The nanobody covered a patch of a YjbQ family protein from Thermoprotei where a β-strand lies beside a helix, with leucines between them and charged residues around the rim. All structures and binding outcomes here were computed from models of the complex, and none was measured.

Target sequence: MPLGLRLARLTLDSPGYTAEDLTPAVLGLIRRQRLTNGVVTLYAASPGTAVVLIEYEPELLKDLEELIASLGGRSPVVSEALLGKEASAPVVRGSLETGRFKNFVFIDLSRSPGEKEVVAVLEGVFEGG

Starting nanobody: QVQLVESGGGLVQAGDSLRLSCAASGRNLRLYSMAWFRQAPGKEREFVAAIKGRRGRTYYADSVRGRFTISKDNAKNTVNLRMNSLKSEDTAIYYCAAAHYSGDFDDISEDDFTYWGQGTQVTVSS

Predicted structure:
Amino acid sequence: MPLGLRLARLTLDSPGYTAEDLTPAVLGLIRRQRLTNGVVTLYAASPGTAVVLIEYEPELLKDLEELIASLGGRSPVVSEALLGKEASAPVVRGSLETGRFKNFVFIDLSRSPGEKEVVAVLEGVFEGG
Amino acid sequence: QVQLVESGGGLVQAGDSLRLSCAASGRNLRLYSMAWFRQAPGKEREFVAAIKGRRGRTYYADSVRGRFTISKDNAKNTVNLRMNSLKSEDTAIYYCAAAHYSGDFDDISEDDFTYWGQGTQVTVSS
């Protein structure tokens, strides 16, 4: 089976200091691009932003915020380094395999409202091409 | 969570105008990309119009360009579709759709949108 690479740039309008579940966007990309088997990687391209695989649950996200604040202080640059700029999950038979209770969560640690960019990289076998 | 409810559909005569509205609850639509799709009996659902991103850039299917206008009303948290010069081929169920993101694609696909309304019927008699 031939292997392929597809890129997409996603733009979000962030209010600043927020978390958003991007799993629906990833599912849309898998369907649009017809990725059947491979890997999807999201990269938080904007300063002060990160992507993590975590349950999209308010108390858990609050615990993460408190931990990151204790370790990185009020510096978005240090805190984004601690969280990480990218996350990946496999795709098997067209299904996203993040595991139980895991979502692609975009985290904006900046207090700068505006457009934020996430790059999606899809690698693997694409149906019809 | 975003819930979308369309309204404004009905029976009209060819040449008439109609205004569809899509009200949102749960989240403020100011930051969302919004679209209208439609599905005629026995046909695939097709793109009609979209308004994307903070700048509110608009996109239209060729079949409706110049006749339909999409707009947002941030105060009412709605997206609207003004349909002028209606034709019998505009008869369809019209669906509102939303996503918190915009991709860098040249076209508009159903897969670009996360949230969908239940639809409102528009019937244009000759």

Residues are numbered sequentially along each chain, not by an antibody scheme.

## Trial 1: G53A + Y101T

With G53A + Y101T, predicted affinity was far lower than for the starting design. Binder G53 in CDR2 had only grazed target D13, while Y101 in CDR3 had rested against target L10 and A25. The variant could not be placed reliably. Threonine probably could not span strand and helix as the ring had, but the alanine may also have contributed.

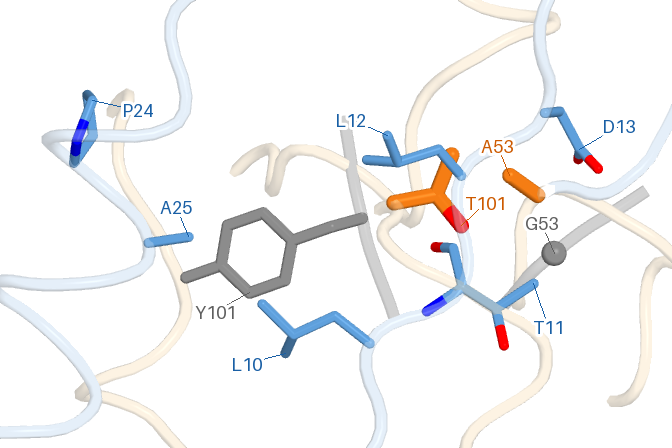
G53A + Y101T laid onto the earlier pose near target L10, D13 and A25, with old side chains gray, new ones orange and target residues blue. Each close-up shows one of several predicted models, with close polar atoms joined by dashes; the discussion ignores those that don't recur across predictions.

## Trial 2: L31D

L31D underperformed the starting design in silico by a wide margin. This CDR1 leucine had lain against target D13 and P15, and no dependable pose emerged for the aspartate. It plausibly removed a nonpolar contact while bringing like charges together.

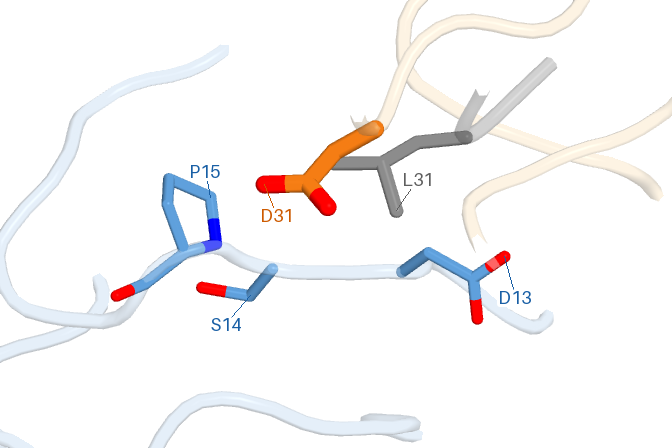
L31D beside target D13, S14 and P15.

## Trial 3: D104L + D107L

D104L + D107L was predicted to bind far more weakly than the start. In CDR3, D104 had paired its backbone with that of target R9, and D107 had formed a salt bridge with target R32. The new pose was uncertain. Leucine can keep backbone bonds but cannot make a salt bridge, so I suspect D107L, although it was never tested alone.

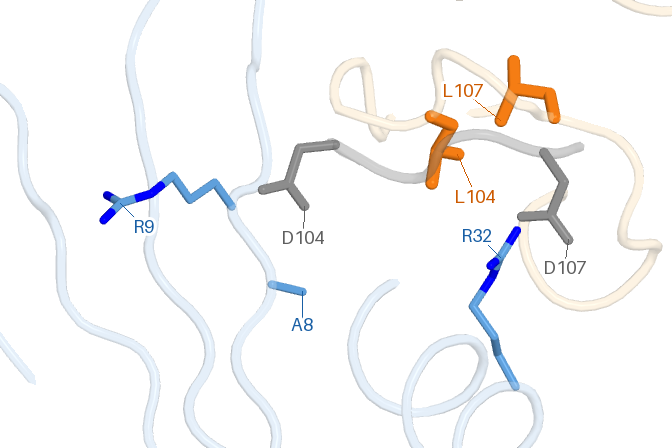
D104L + D107L superposed on the earlier pose, with target A8, R9 and R32.

## Trial 4: S102D

Predicted affinity was lower for S102D than for the start. Both residues made the same backbone hydrogen bond with target T11, but the neighbouring contacts changed. Binder H100 gained contact with target L12 and lost its hydrogen bond to E20, while binder D104 lost a hydrogen bond to target R9 and binder F105 left target A8. The carboxylate seems to have unsettled CDR3.

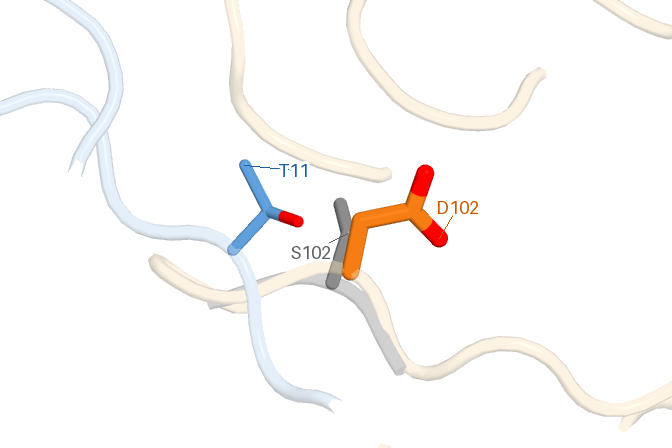
S102D next to target T11.

## Trial 5: T114D

T114D greatly underperformed the start in silico. The threonine, late in CDR3, had leaned on P24 in the target helix. A charged group may suit that nonpolar ring less well, but without a trustworthy pose the size of the drop went unexplained.

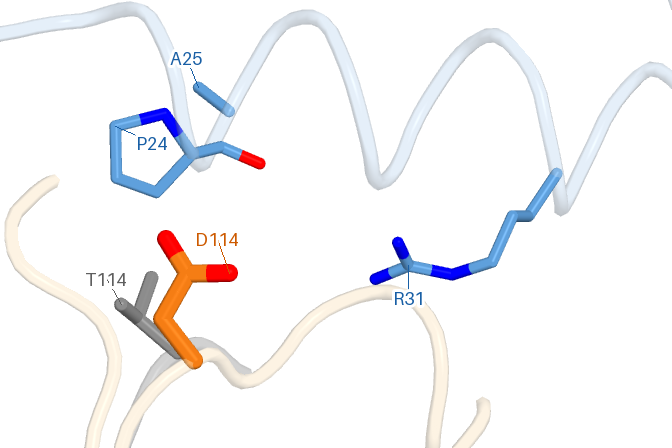
T114D laid onto the earlier pose near target P24, A25 and R31.

## Trial 6: L31N + G53E

L31N + G53E was predicted to bind much more weakly, leaving the starting nanobody as the best design so far. Binder L31 had touched target D13 and P15, and binder G53 had sat at the edge of D13. The variant found no convincing placement. Lost leucine packing or an acid crowding target D13 could each have been responsible.

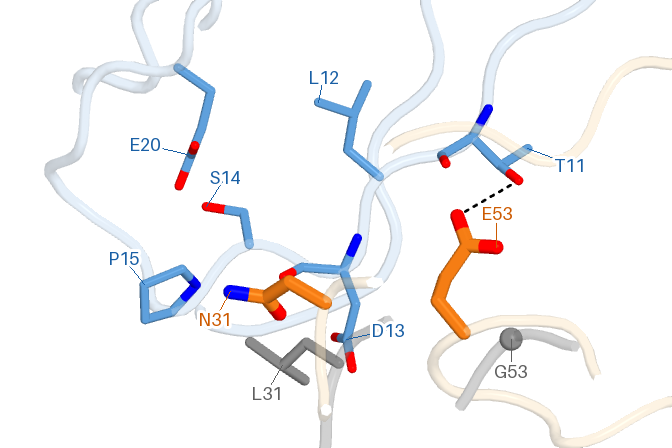
L31N + G53E around target D13 and P15.

## Trial 7: H100R + G103L

Predicted affinity was far higher with H100R + G103L, which became the best design so far. At binder position 100, arginine kept histidine's hydrogen bond to the target D13 backbone and replaced the hydrogen bond to target E20 with a salt bridge. Binder G103 had scarcely reached target R9 and L10, whereas leucine settled against target L10 and L29, probably covering exposed nonpolar surface.

The salt bridge from binder R27 to target E20 disappeared, as did a backbone hydrogen bond between binder R54 and target D13. The two CDR3 mutations arrived together, so neither could be credited alone.

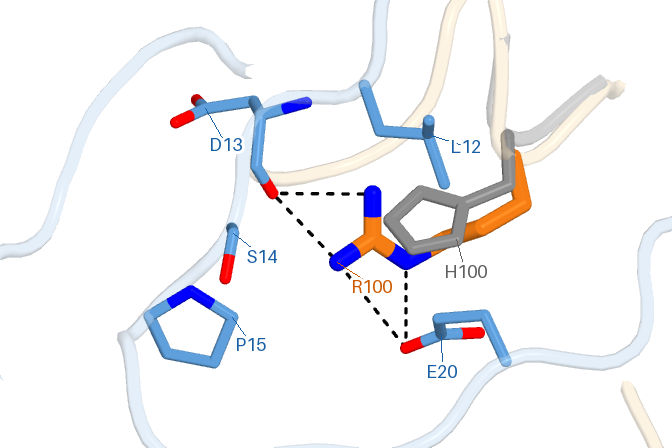
H100R with target D13, P15 and E20.

## Trial 8: R54H

R54H left predicted affinity about level with the best design so far and was not kept. The CDR2 arginine had formed a salt bridge with target D13. Histidine stayed against that residue and hydrogen-bonded to it instead, suggesting that a full positive charge was dispensable here.

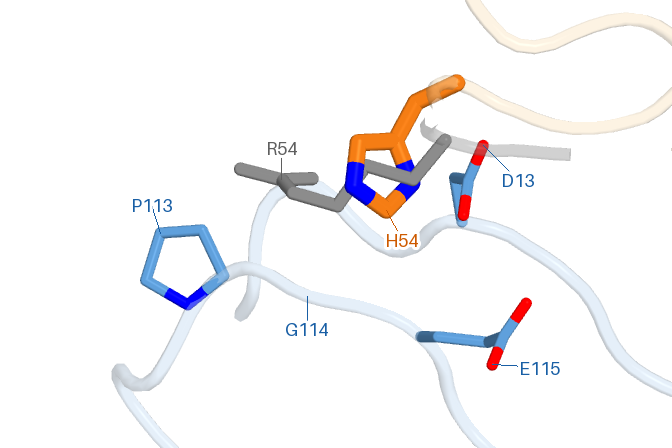
R54H near target D13 and E115.

## Trial 9: D111E

D111E underperformed the best design so far in silico. The CDR3 aspartate had sat against target G28 and R31, forming a salt bridge with the arginine. Glutamate retained only the G28 contact. The charge was unchanged, so the extra methylene presumably carried it out of position.

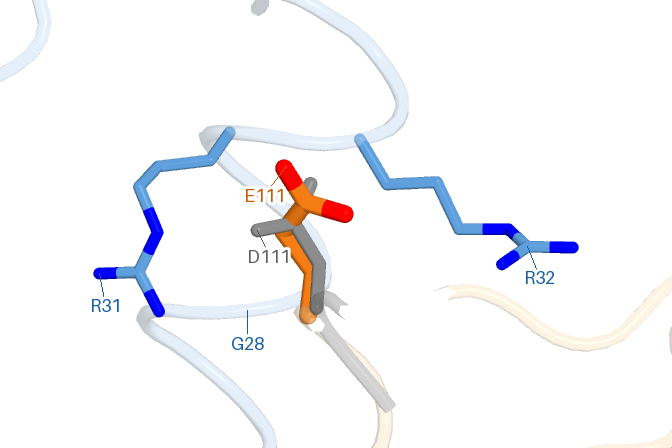
D111E facing target G28, R31 and R32.

## Trial 10: Y32N

Y32N was predicted to bind more tightly and joined H100R + G103L in the best design so far. The CDR1 tyrosine had made no consistent contact, but asparagine hydrogen-bonded to target D13 and E115. Its small amide apparently suited this acidic corner. Binder R30 also gained contact with target P15, and binder R54 with target E115. In exchange, target D13 lost its packing with binder L31 and its backbone bond to binder R100.

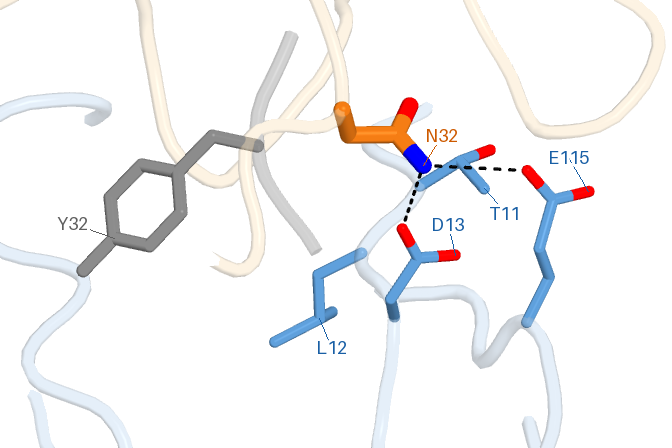
Y32N with target T11, D13 and E115.

## Trial 11: D104I

D104I made little difference to predicted affinity, and the best design so far stood. Like aspartate, isoleucine lay against target R9 and paired with its backbone, an interaction that needs no particular side chain. Binder Y101 gained contact with target P24, while binder N32 and R54 lost hydrogen bonds in the acidic corner.

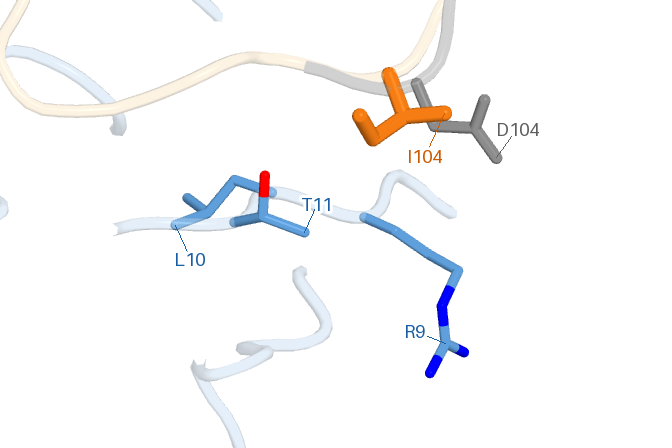
D104I alongside target R9, L10 and T11.

## Trial 12: N32R + L103Y

In silico, N32R + L103Y roughly matched the best design so far and was set aside. The new binder arginine replaced asparagine's hydrogen bonds with salt bridges to target D13 and E115, and touched T11 and L12. The tyrosine kept leucine's contacts, added target A8 and A25, and hydrogen-bonded to the A25 backbone. Binder S109 reached target R32, while binder R54 lost its bond to target E115. The contacts did not explain why this richer interface brought no gain.

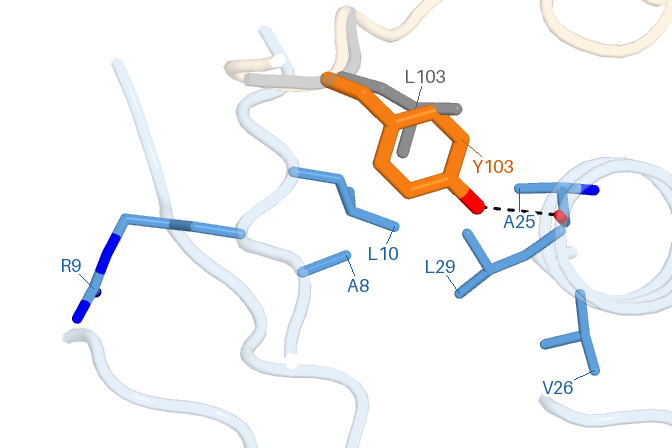
L103Y among target A8, L10, A25 and L29.

## Trial 13: L103F

L103F was predicted to bind about as tightly as the best design so far, so leucine stayed. Phenylalanine kept target L10 and L29 and reached A25, but binder Y101 lost contact with L10. The two rings may have been sharing a limited surface.

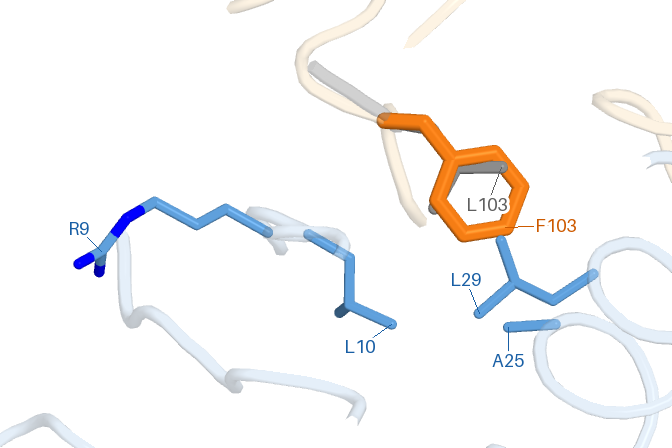
L103F against target L10, A25 and L29.

## Trial 14: R100N

Predicted affinity was essentially unchanged by R100N, and the best design so far kept its arginine. Asparagine remained against target E20, with a hydrogen bond in place of the salt bridge, while binder N32 lost its bond to target D13. Charge at binder position 100 therefore seemed optional.

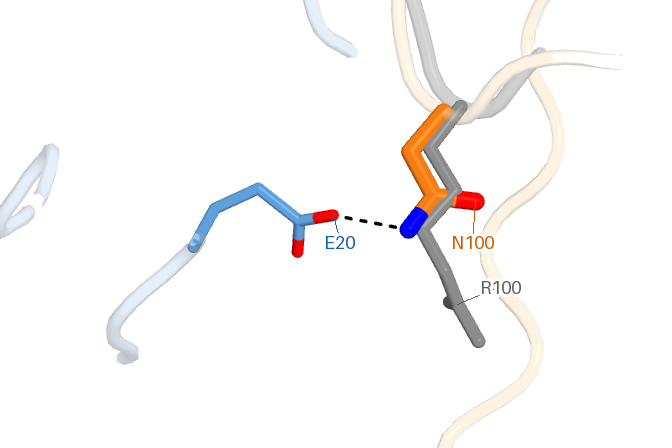
R100N beside target E20.

## Trial 15: Y101F + T114D

Y101F + T114D had lower predicted affinity than the best design so far and was dropped. Phenylalanine kept tyrosine's contacts with target L10 and A25 and added L12 and L22, while aspartate still touched target P24. Binder N32, however, traded its bonds to target D13 and E115 for one to the T11 backbone, and binder R100 lost packing against target E20. Trial 5 made T114D the likelier cause, though that was in a different background.

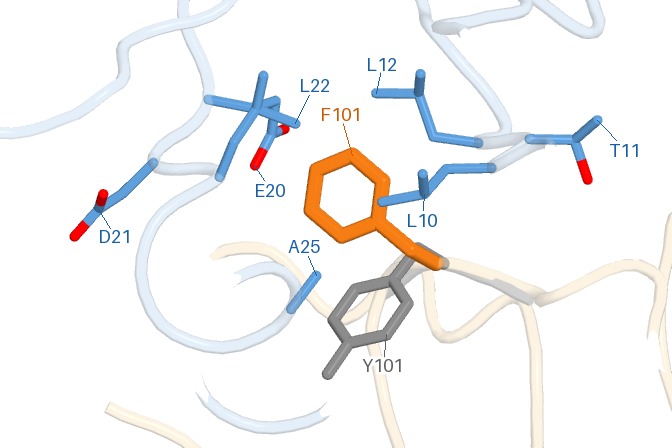
Y101F near target L10, L12, L22 and A25.

## The overall best design

The best design overall came from trial 10. It carried Y32N + H100R + G103L, had a confidently modelled interface, and was predicted to bind far more tightly than the start.

Final nanobody: QVQLVESGGGLVQAGDSLRLSCAASGRNLRLNSMAWFRQAPGKEREFVAAIKGRRGRTYYADSVRGRFTISKDNAKNTVNLRMNSLKSEDTAIYYCAAARYSLDFDDISEDDFTYWGQGTQVTVSS

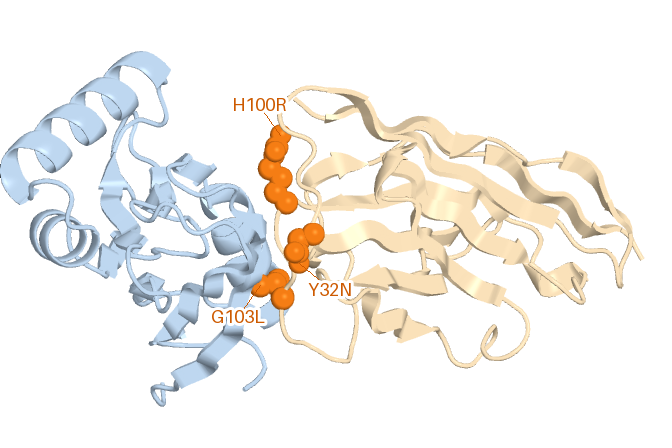
The final complex, with the target pale blue, the binder pale orange and the mutated side chains as orange spheres.

## What this target wants

The predictions favored a CDR3 whose backbone at positions 102 and 104 paired with target T11 and R9, while bulky side chains at 101, 103 and 105 covered the nonpolar strip around target L10, A25 and L29. Leucine was enough at binder 103, where rings offered no clear gain.

On the acidic side, they favored hydrogen-bond donors: asparagine at binder 32 for target D13 and E115, and arginine or asparagine at binder 100 for target E20. Along the helix, binder D107, D111 and D112 met target R31 and R32, with the shorter acid preferred at 111.

The models argued against aspartate at binder 31, 102 or 114. Enlarging binder G53, shrinking Y101 and removing the charge of D107 also looked risky, although each was tried only alongside another mutation.